Biochemist: The target is a dinitrogenase iron-molybdenum cofactor biosynthesis protein from Methanococcaceae, possibly one domain of it.

Its sequence: MKIAIPMESDKICSHFGKSPYFLIAEIDDDKKEIVNTQIIDNVPCDGQGHGKAINILLNEKPDAILYINMGNNSIENLSKKSIELYKCETEEIDKNIKLYLEGKLEKIQN

The starting minibinder, 84 residues long: NKISKKLLKKIYKKAYKEKKKVFKKFEKEFKKEYKNVGEKNKEDYVFFGYAEKEIIVDGRNVLLEFEAWFEPGNKSIDMFIKIQ

A model of the two together, with the target as the first chain:
């Protein structure tokens, strides 16, 4: 299983659209443990929040995205690509990953 | 500092004007990027844009945030209004 998280300064970015990078984590479904991670940079130098990183992210085919805020059109478009969306209430990476693995994060339904 | 219906209407009017400008800017950027996309990748290509704009309406500072998702045949933009 593969998850993606929009990141800023080692925390979950407050808004998906302006994150300077994405964390991709591979999870062993049986052990509920992270077995691999990678970083996808989103060209953070100008703070405009767009770039080719979205296509690299989509090509990784994550099963889920953990996020704090995201536009409704982005939610709809990501859901159409069979990506599950889980809303986080805090920016703490380890806490939200643990809650996700325990099935305690709010899954966004259409 | 309650927000009157008149002030809210003015804010939305100016915000939608800015949304049109941002949409046109992202359309130009999408066209430039899309021309350079390899033929096998064109069908799945996504342009994702984010922009912020501060405006002042009757002395109030307003932060506008825009999040755009453009694909061939599907161009959308979300706007978030934060009145300060």
């Amino acid at each position: 299983m593969k998850i993606a998280i929009p990141m800023e300064s080692d925390k979950i970015c407050s808004h998906f659209g302006k994150s300077p990078y994405f964390l991709i984590a591979e999870i062993d479904d049986d052990k509920k443990e992270i077995v691999n991670t990678q970083i996808i940079d989103n060209v953070p130098c100008d703070g405009q929040g767009h770039g080719k990183a979205i296509n690299i992210l989509l090509n990784e085919k994550p099963d889920a995205i953990l996020y704090i805020n995201m536009g409704n059109n982005s939610i709809e478009n990501l859901s159409k690509k069979s990506i599950e969306l889980y809303k986080c209430e805090t920016e703490e990476i380890d806490k939200n990953i643990k809650l996700y693995l325990e099935g305690k994060l709010e899954k966004i339904q259409n | 500092n309650k927000i009157s219906k008149k002030l809210l209407k003015k804010i939305y009017k100016k915000a939608y004007k800015e949304k049109k400008k941002v949409f046109k800017k992202f359309e130009k950027e999408f066209k430039k990027e899309y021309k350079n996309v390899g033929e096998k990748n064109k069908e799945d290509y996504v342009f994702f844009g984010y922009a912020e704009k501060e405006i002042i309406v009757d002395g109030r500072n307003v932060l506008l945030e825009f999040e755009a998702w453009f694909e061939p045949g599907n161009k959308s933009i979300d706007m978030f209004i934060k009145i300060q």

Where is the site?

Structural biologist: It spans helices and loops around target H15 to K18, H50 to L58 and M70 to K81, faced mainly by three binder strands. All structures and binding changes here are computed, not measured.

Biochemist: Binder Y50, in the first strand, rests against target H15, G17 and K18. Is Y to H at position 50 predicted to bind more strongly?

Structural biologist: No, it is predicted to bind far more weakly. The binder sits differently, and its histidine finds no lasting partner. A smaller, more polar ring probably covers this patch poorly. The starting design remains the incumbent.

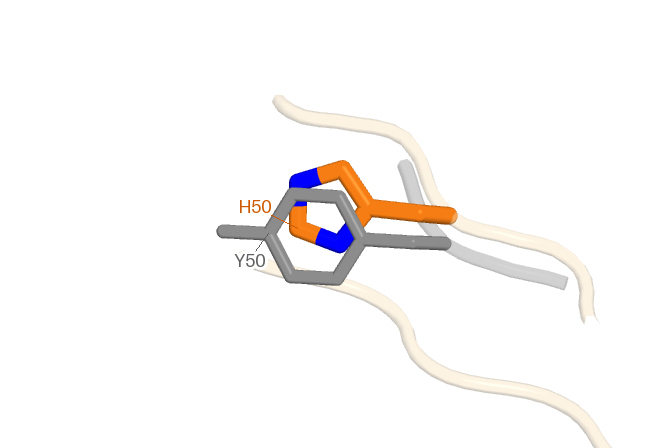
Y to H at position 50, with the old binder overlaid on the new pose, the old side chain gray and the new orange; target residues, blue in close-ups, are too distant to appear. In every panel, a dashed line is a polar contact in that particular model; the text goes by what most predictions agree on, which may be fewer bonds.

Biochemist: Binder loop residue V46 touches target I54 and L58, and its backbone hydrogen-bonds to target N55. What's the effect of V to T at position 46?

Structural biologist: Negative, by prediction. Threonine keeps those contacts, but binder W69 shifts from target L58 and K81 toward N73 and S74. A hydroxyl in place of a methyl probably suits the hydrophobic neighbours less well.

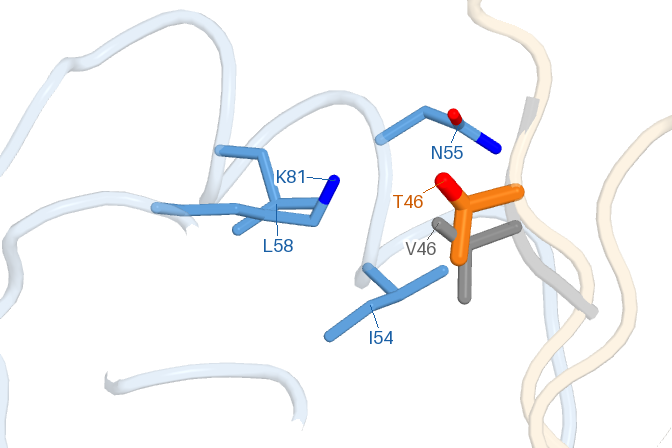
V to T at position 46, with target I54, N55, L58 and K81.

Biochemist: Consider Y to F at positions 45 and 50, plus E to D at position 52. Binder Y45 touches target N55, binder Y50 covers target H15, G17 and K18, and binder E52 forms a salt bridge with that lysine. Worth it?

Structural biologist: Not for binding; little change is expected. Both phenylalanines keep the packing, so the hydroxyls look dispensable. Binder F50 adds a backbone hydrogen bond to target G49, while binder D52 trades the salt bridge for hydrogen bonds to target Q48.

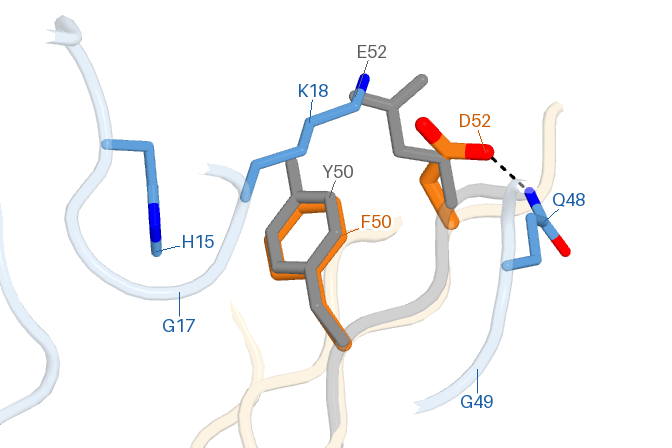
Y to F at position 50 and E to D at position 52, with target H15, G17, K18, Q48 and G49.

Biochemist: Would K to I at position 25, W to F at position 69 and S to T at position 76 hurt? Binder K25 has no stable partner, binder W69 spans target I54, L58, S74, N77, L78 and K81, and binder S76 meets target N73.

Structural biologist: Yes, they're predicted to hurt badly. The binder cannot be placed reliably, so there are no contacts to explain the loss, and no single substitution can be blamed.

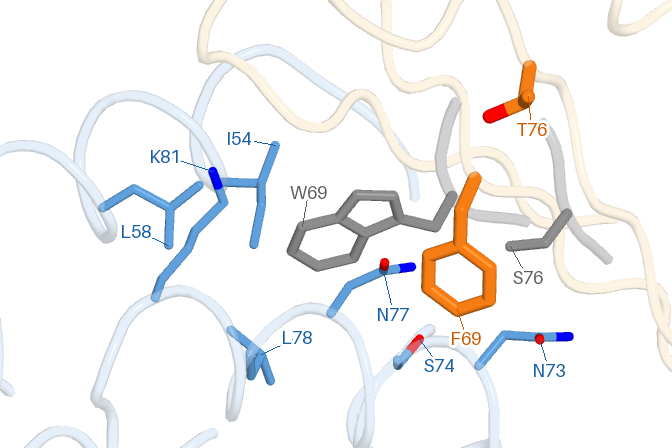
W to F at position 69 and S to T at position 76, overlaid on the incumbent's pose beside target I54, L58, N73, N77 and K81.

Biochemist: Binder E29, in the first helix, grazes target H50. True or false: E to R at position 29 costs binding.

Structural biologist: False; predicted binding is retained. Arginine forms a salt bridge with target D46 and a hydrogen bond to target H50. These bring no clear gain, perhaps because ordering a long, hydrated side chain offsets them.

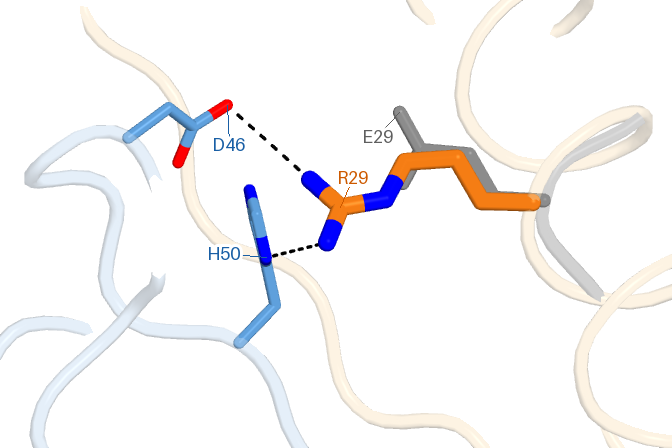
E to R at position 29, with target D46 and H50.

Biochemist: How would Y to L at position 45, Y to F at position 50 and W to Y at position 69 change engagement? The originals touch target N55, the H15 to K18 patch, and the helices bearing I54 and L78, respectively.

Structural biologist: Modelled engagement is about unchanged, so the starting design stays. Binder L45 meets target A53, binder F50 keeps its patch, and binder Y69 touches only target S74, N77 and L78. New contacts from the binder's first helix to target Q48, G49 and H50 may offset the losses.

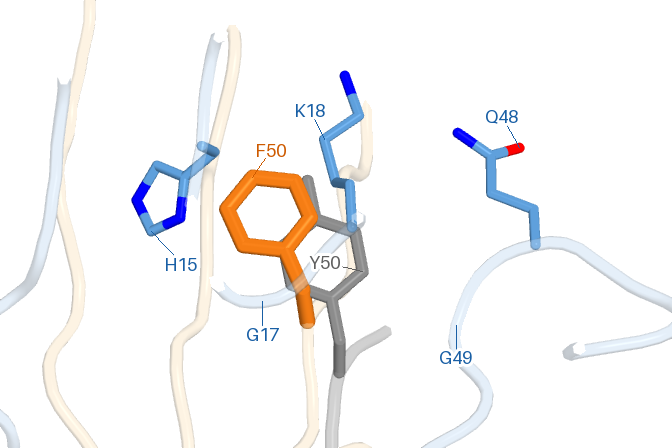
Y to F at position 50, with target H15, G17, K18, Q48 and G49.

Biochemist: Back to binder Y50, over target H15, G17 and K18. Is Y to N at position 50 predicted to bind more strongly?

Structural biologist: No, much weaker binding is predicted, with no dependable arrangement of the complex. Since phenylalanine is tolerated and histidine is not, this position seems to need a large, mostly nonpolar ring.

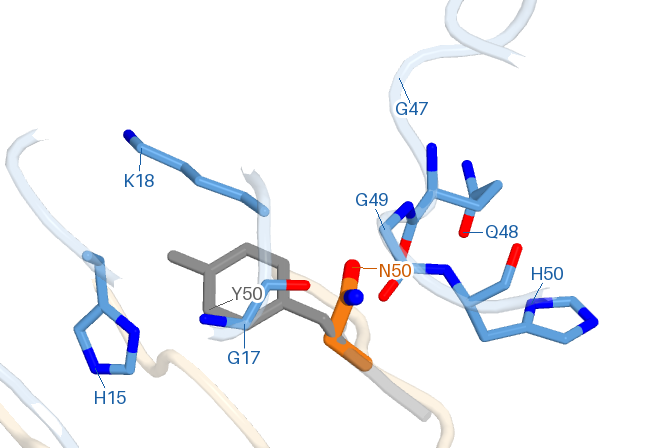
Y to N at position 50, overlaid on the incumbent's pose near target H15, G17, K18 and G47 to H50.

Biochemist: Take E to Y at position 29, F to N at position 47 and E to L at position 67. Binder E29 grazes target H50, which binder F47 lies against. Binder E67 hydrogen-bonds to target H15, S74 and the backbone of G17 and G71. The effect?

Structural biologist: Negative, and strongly so in the prediction, which settles on no trustworthy placement. Leucine cannot make glutamate's hydrogen bonds, a plausible cause, though the other substitutions may contribute.

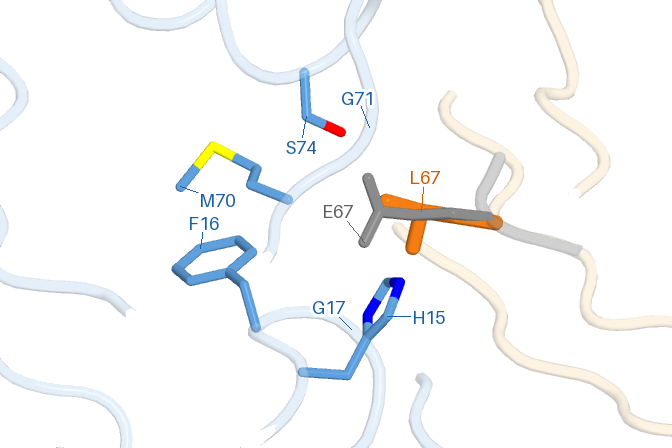
E to L at position 67, overlaid on the incumbent's pose among target H15, G17, G71 and S74.

Biochemist: What about V to S at position 46, where the valine leans on target I54 and L58? Worth it?

Structural biologist: Probably not; binding is predicted to fall. Serine keeps the backbone bond to target N55 but loses both hydrophobic contacts, suggesting that the side chain's packing matters too.

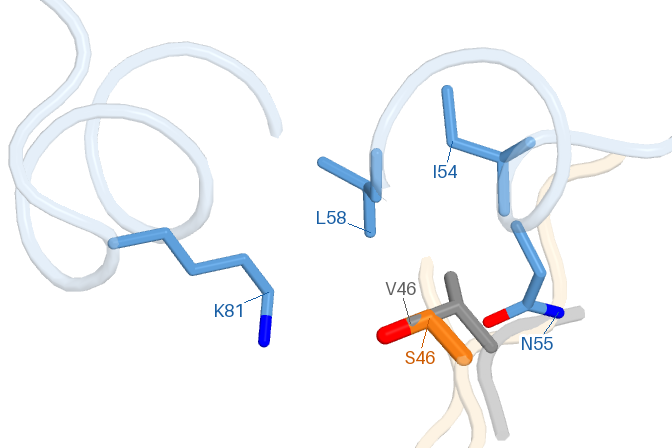
V to S at position 46, with target I54, N55, L58 and K81.

Biochemist: Binder E65, in the second strand, only brushes target K18. Would E to M at position 65 hurt?

Structural biologist: No, it's predicted to help, and this design becomes the incumbent. Methionine settles against target H15, and binder F80 gains contact with target M70, although binder E67 loses its hydrogen bond to that histidine. A flexible nonpolar chain probably covers the ring better than a carboxylate does.

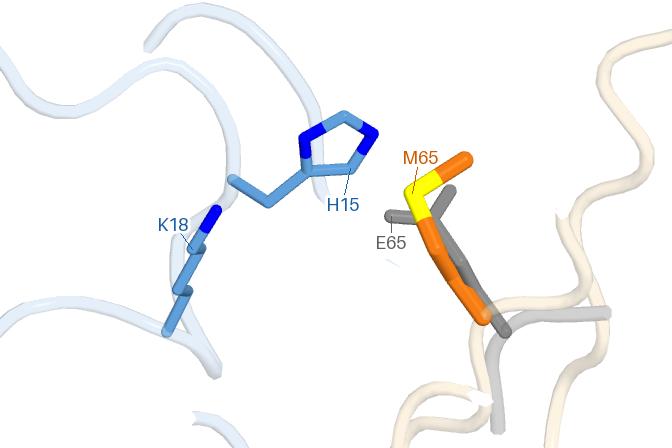
E to M at position 65, with target H15 and K18.

Biochemist: Binder W69 reaches from target I54 and L58 to S74, N77, L78 and K81. True or false: W to F at position 69 alone costs binding.

Structural biologist: False; computed binding holds about level, and the incumbent stays. Phenylalanine gives up target I54 and L58 but keeps the rest. A salt bridge from binder E71 to target K81 and a hydrogen bond from binder S76 to target N77 may compensate.

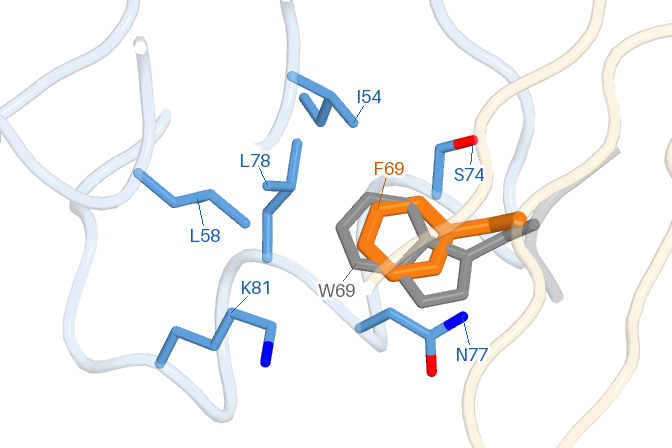
W to F at position 69, with target I54, L58, S74, N77, L78 and K81.

Biochemist: How would V to L at position 46, A to N at position 51 and W to H at position 69 change engagement? Binder V46 and W69 share target I54 and L58, while binder A51 skims target G47 and Q48.

Structural biologist: They greatly weaken predicted engagement, leaving the binder's position uncertain. A bulkier side chain and a more polar ring may disrupt the shared hydrophobic patch, but the three effects cannot be separated.

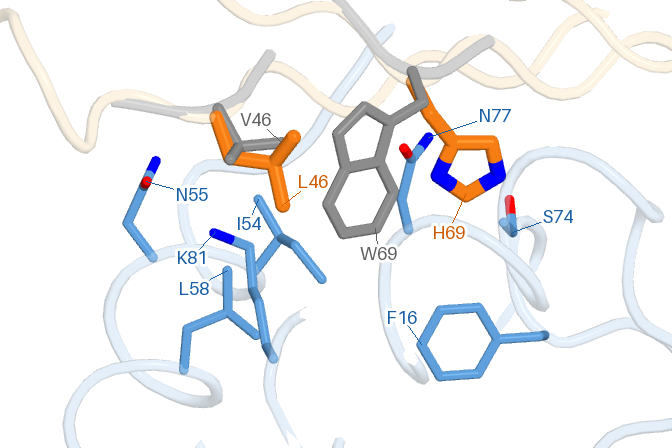
W to H at position 69 and V to L at position 46, overlaid on the incumbent's pose near target I54, N55, L58, N77 and K81.

Biochemist: Now D to E at position 44, W to F at position 69 and S to T at position 76. Binder D44 grazes target N55, binder W69 spans the target helices bearing I54 and L78, and binder S76 touches target N73. Is stronger binding predicted?

Structural biologist: Yes, it is predicted to bind more strongly and becomes the incumbent, retaining M65. Binder E44 still only grazes target N55, and binder F69 touches target S74, N77, L78 and K81. Binder T76 keeps target N73 and hydrogen-bonds to N77. Binder E71 pairs with target K81, and binder D78 gains a bond to the target's S74 backbone.

Threonine may steady the third strand, since branching near the backbone favors strands. But F69 alone is neutral, and F69 with T76 fares badly alongside I25 in the starting binder, so the credit belongs to the combination in this background.

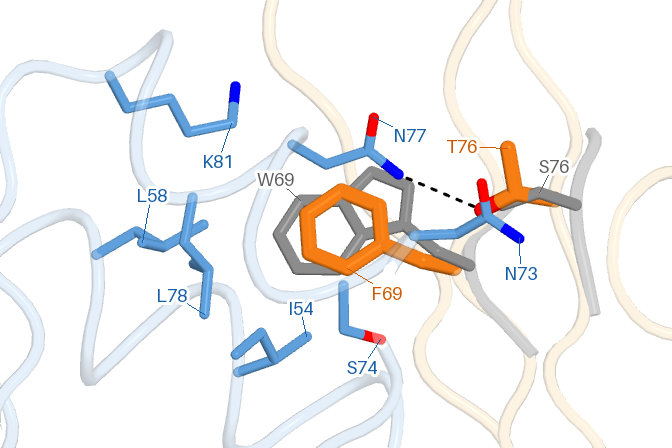
W to F at position 69 and S to T at position 76, with target N73, S74, N77, L78 and K81.

Biochemist: Binder V46 still sits against target I54 and L58. What does V to Q at position 46 do?

Structural biologist: Negative, with a large predicted loss. Glutamine only skims target I54, N55, L58 and K81, and the backbone hydrogen bond is gone. It is probably too long and polar here.

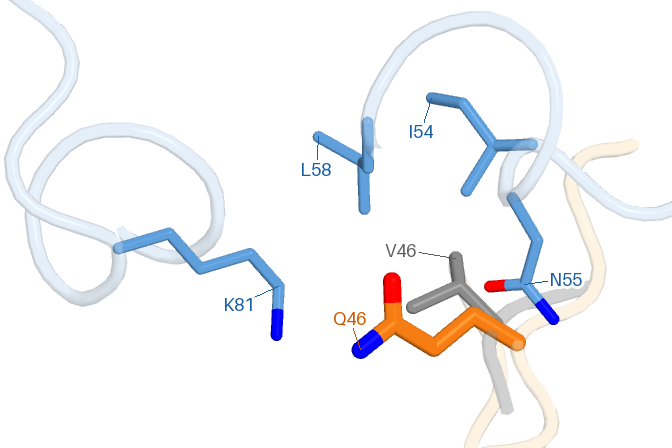
V to Q at position 46, with target I54, N55, L58 and K81.

Biochemist: Consider K to N at position 2, F to G at position 48 and I to V at position 83. Only binder F48 has steady partners, target F16, G17 and I54. Worth it?

Structural biologist: Probably not; predicted binding drops sharply, and no reliable complex emerges. Glycine removes the ring and may loosen the strand, the likeliest explanation, though that substitution isn't isolated.

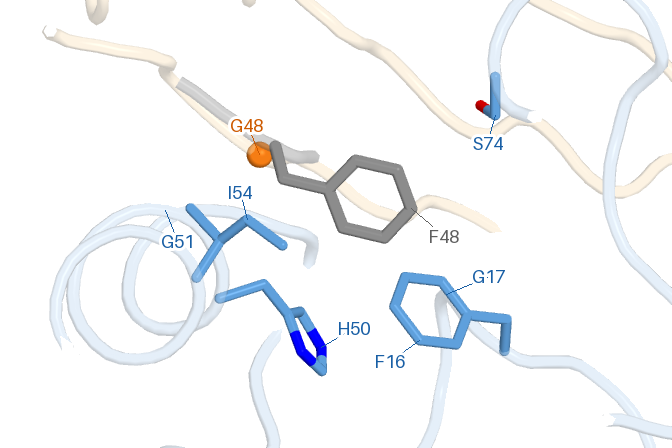
F to G at position 48, overlaid on the incumbent's pose near target F16, G17 and I54.

Biochemist: Binder N1 makes no lasting target contact. Would N to S at position 1 hurt?

Structural biologist: No, no real effect is expected, and the incumbent stays. Serine is equally unengaged. Binder E52 picks up contact with target Q48, without evident benefit.

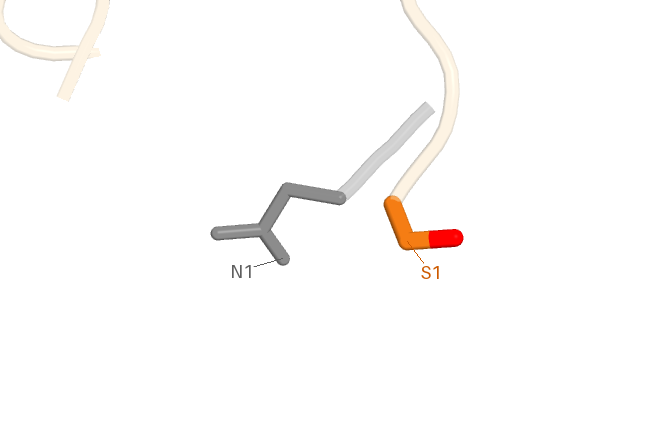
N to S at position 1, with no target residue near enough to show.

Biochemist: Which design is best overall?

Structural biologist: The one carrying E44, M65, F69 and T76. It is predicted to bind far better than the start, with a confidently modelled interface.

Its sequence: NKISKKLLKKIYKKAYKEKKKVFKKFEKEFKKEYKNVGEKNKEEYVFFGYAEKEIIVDGRNVLLMFEAFFEPGNKTIDMFIKIQ

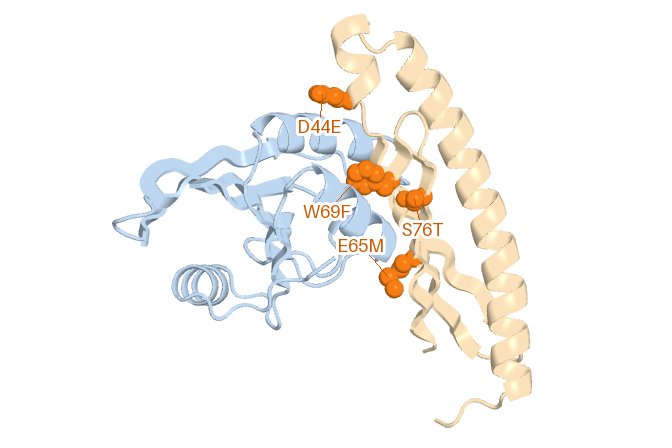
The final complex, with the target pale blue, the binder pale orange and side chains that differ from the start as orange spheres.

Biochemist: So what does this target want from a binder?

Structural biologist: The predictions favor nonpolar packing: binder V46 against target I54 and L58, binder F48 against target F16 and I54, and binder M65 and F80 around target H15. Binder position 50 suits tyrosine or phenylalanine over target G17 and K18. Position 69 accepts phenylalanine, tryptophan or, in one combination, tyrosine beside target L78.

The favored design also keeps polar partners. Binder E67 and D78 hydrogen-bond to the target's backbone, binder N74 and T76 to target N77, and binder E52 and E71 pair with target K18 and K81.

The predictions argue against polar side chains at binder position 46 and smaller polar ones at 50. Less certainly, because the evidence comes from combined substitutions, they discourage glycine at 48, leucine at 67 and histidine at 69.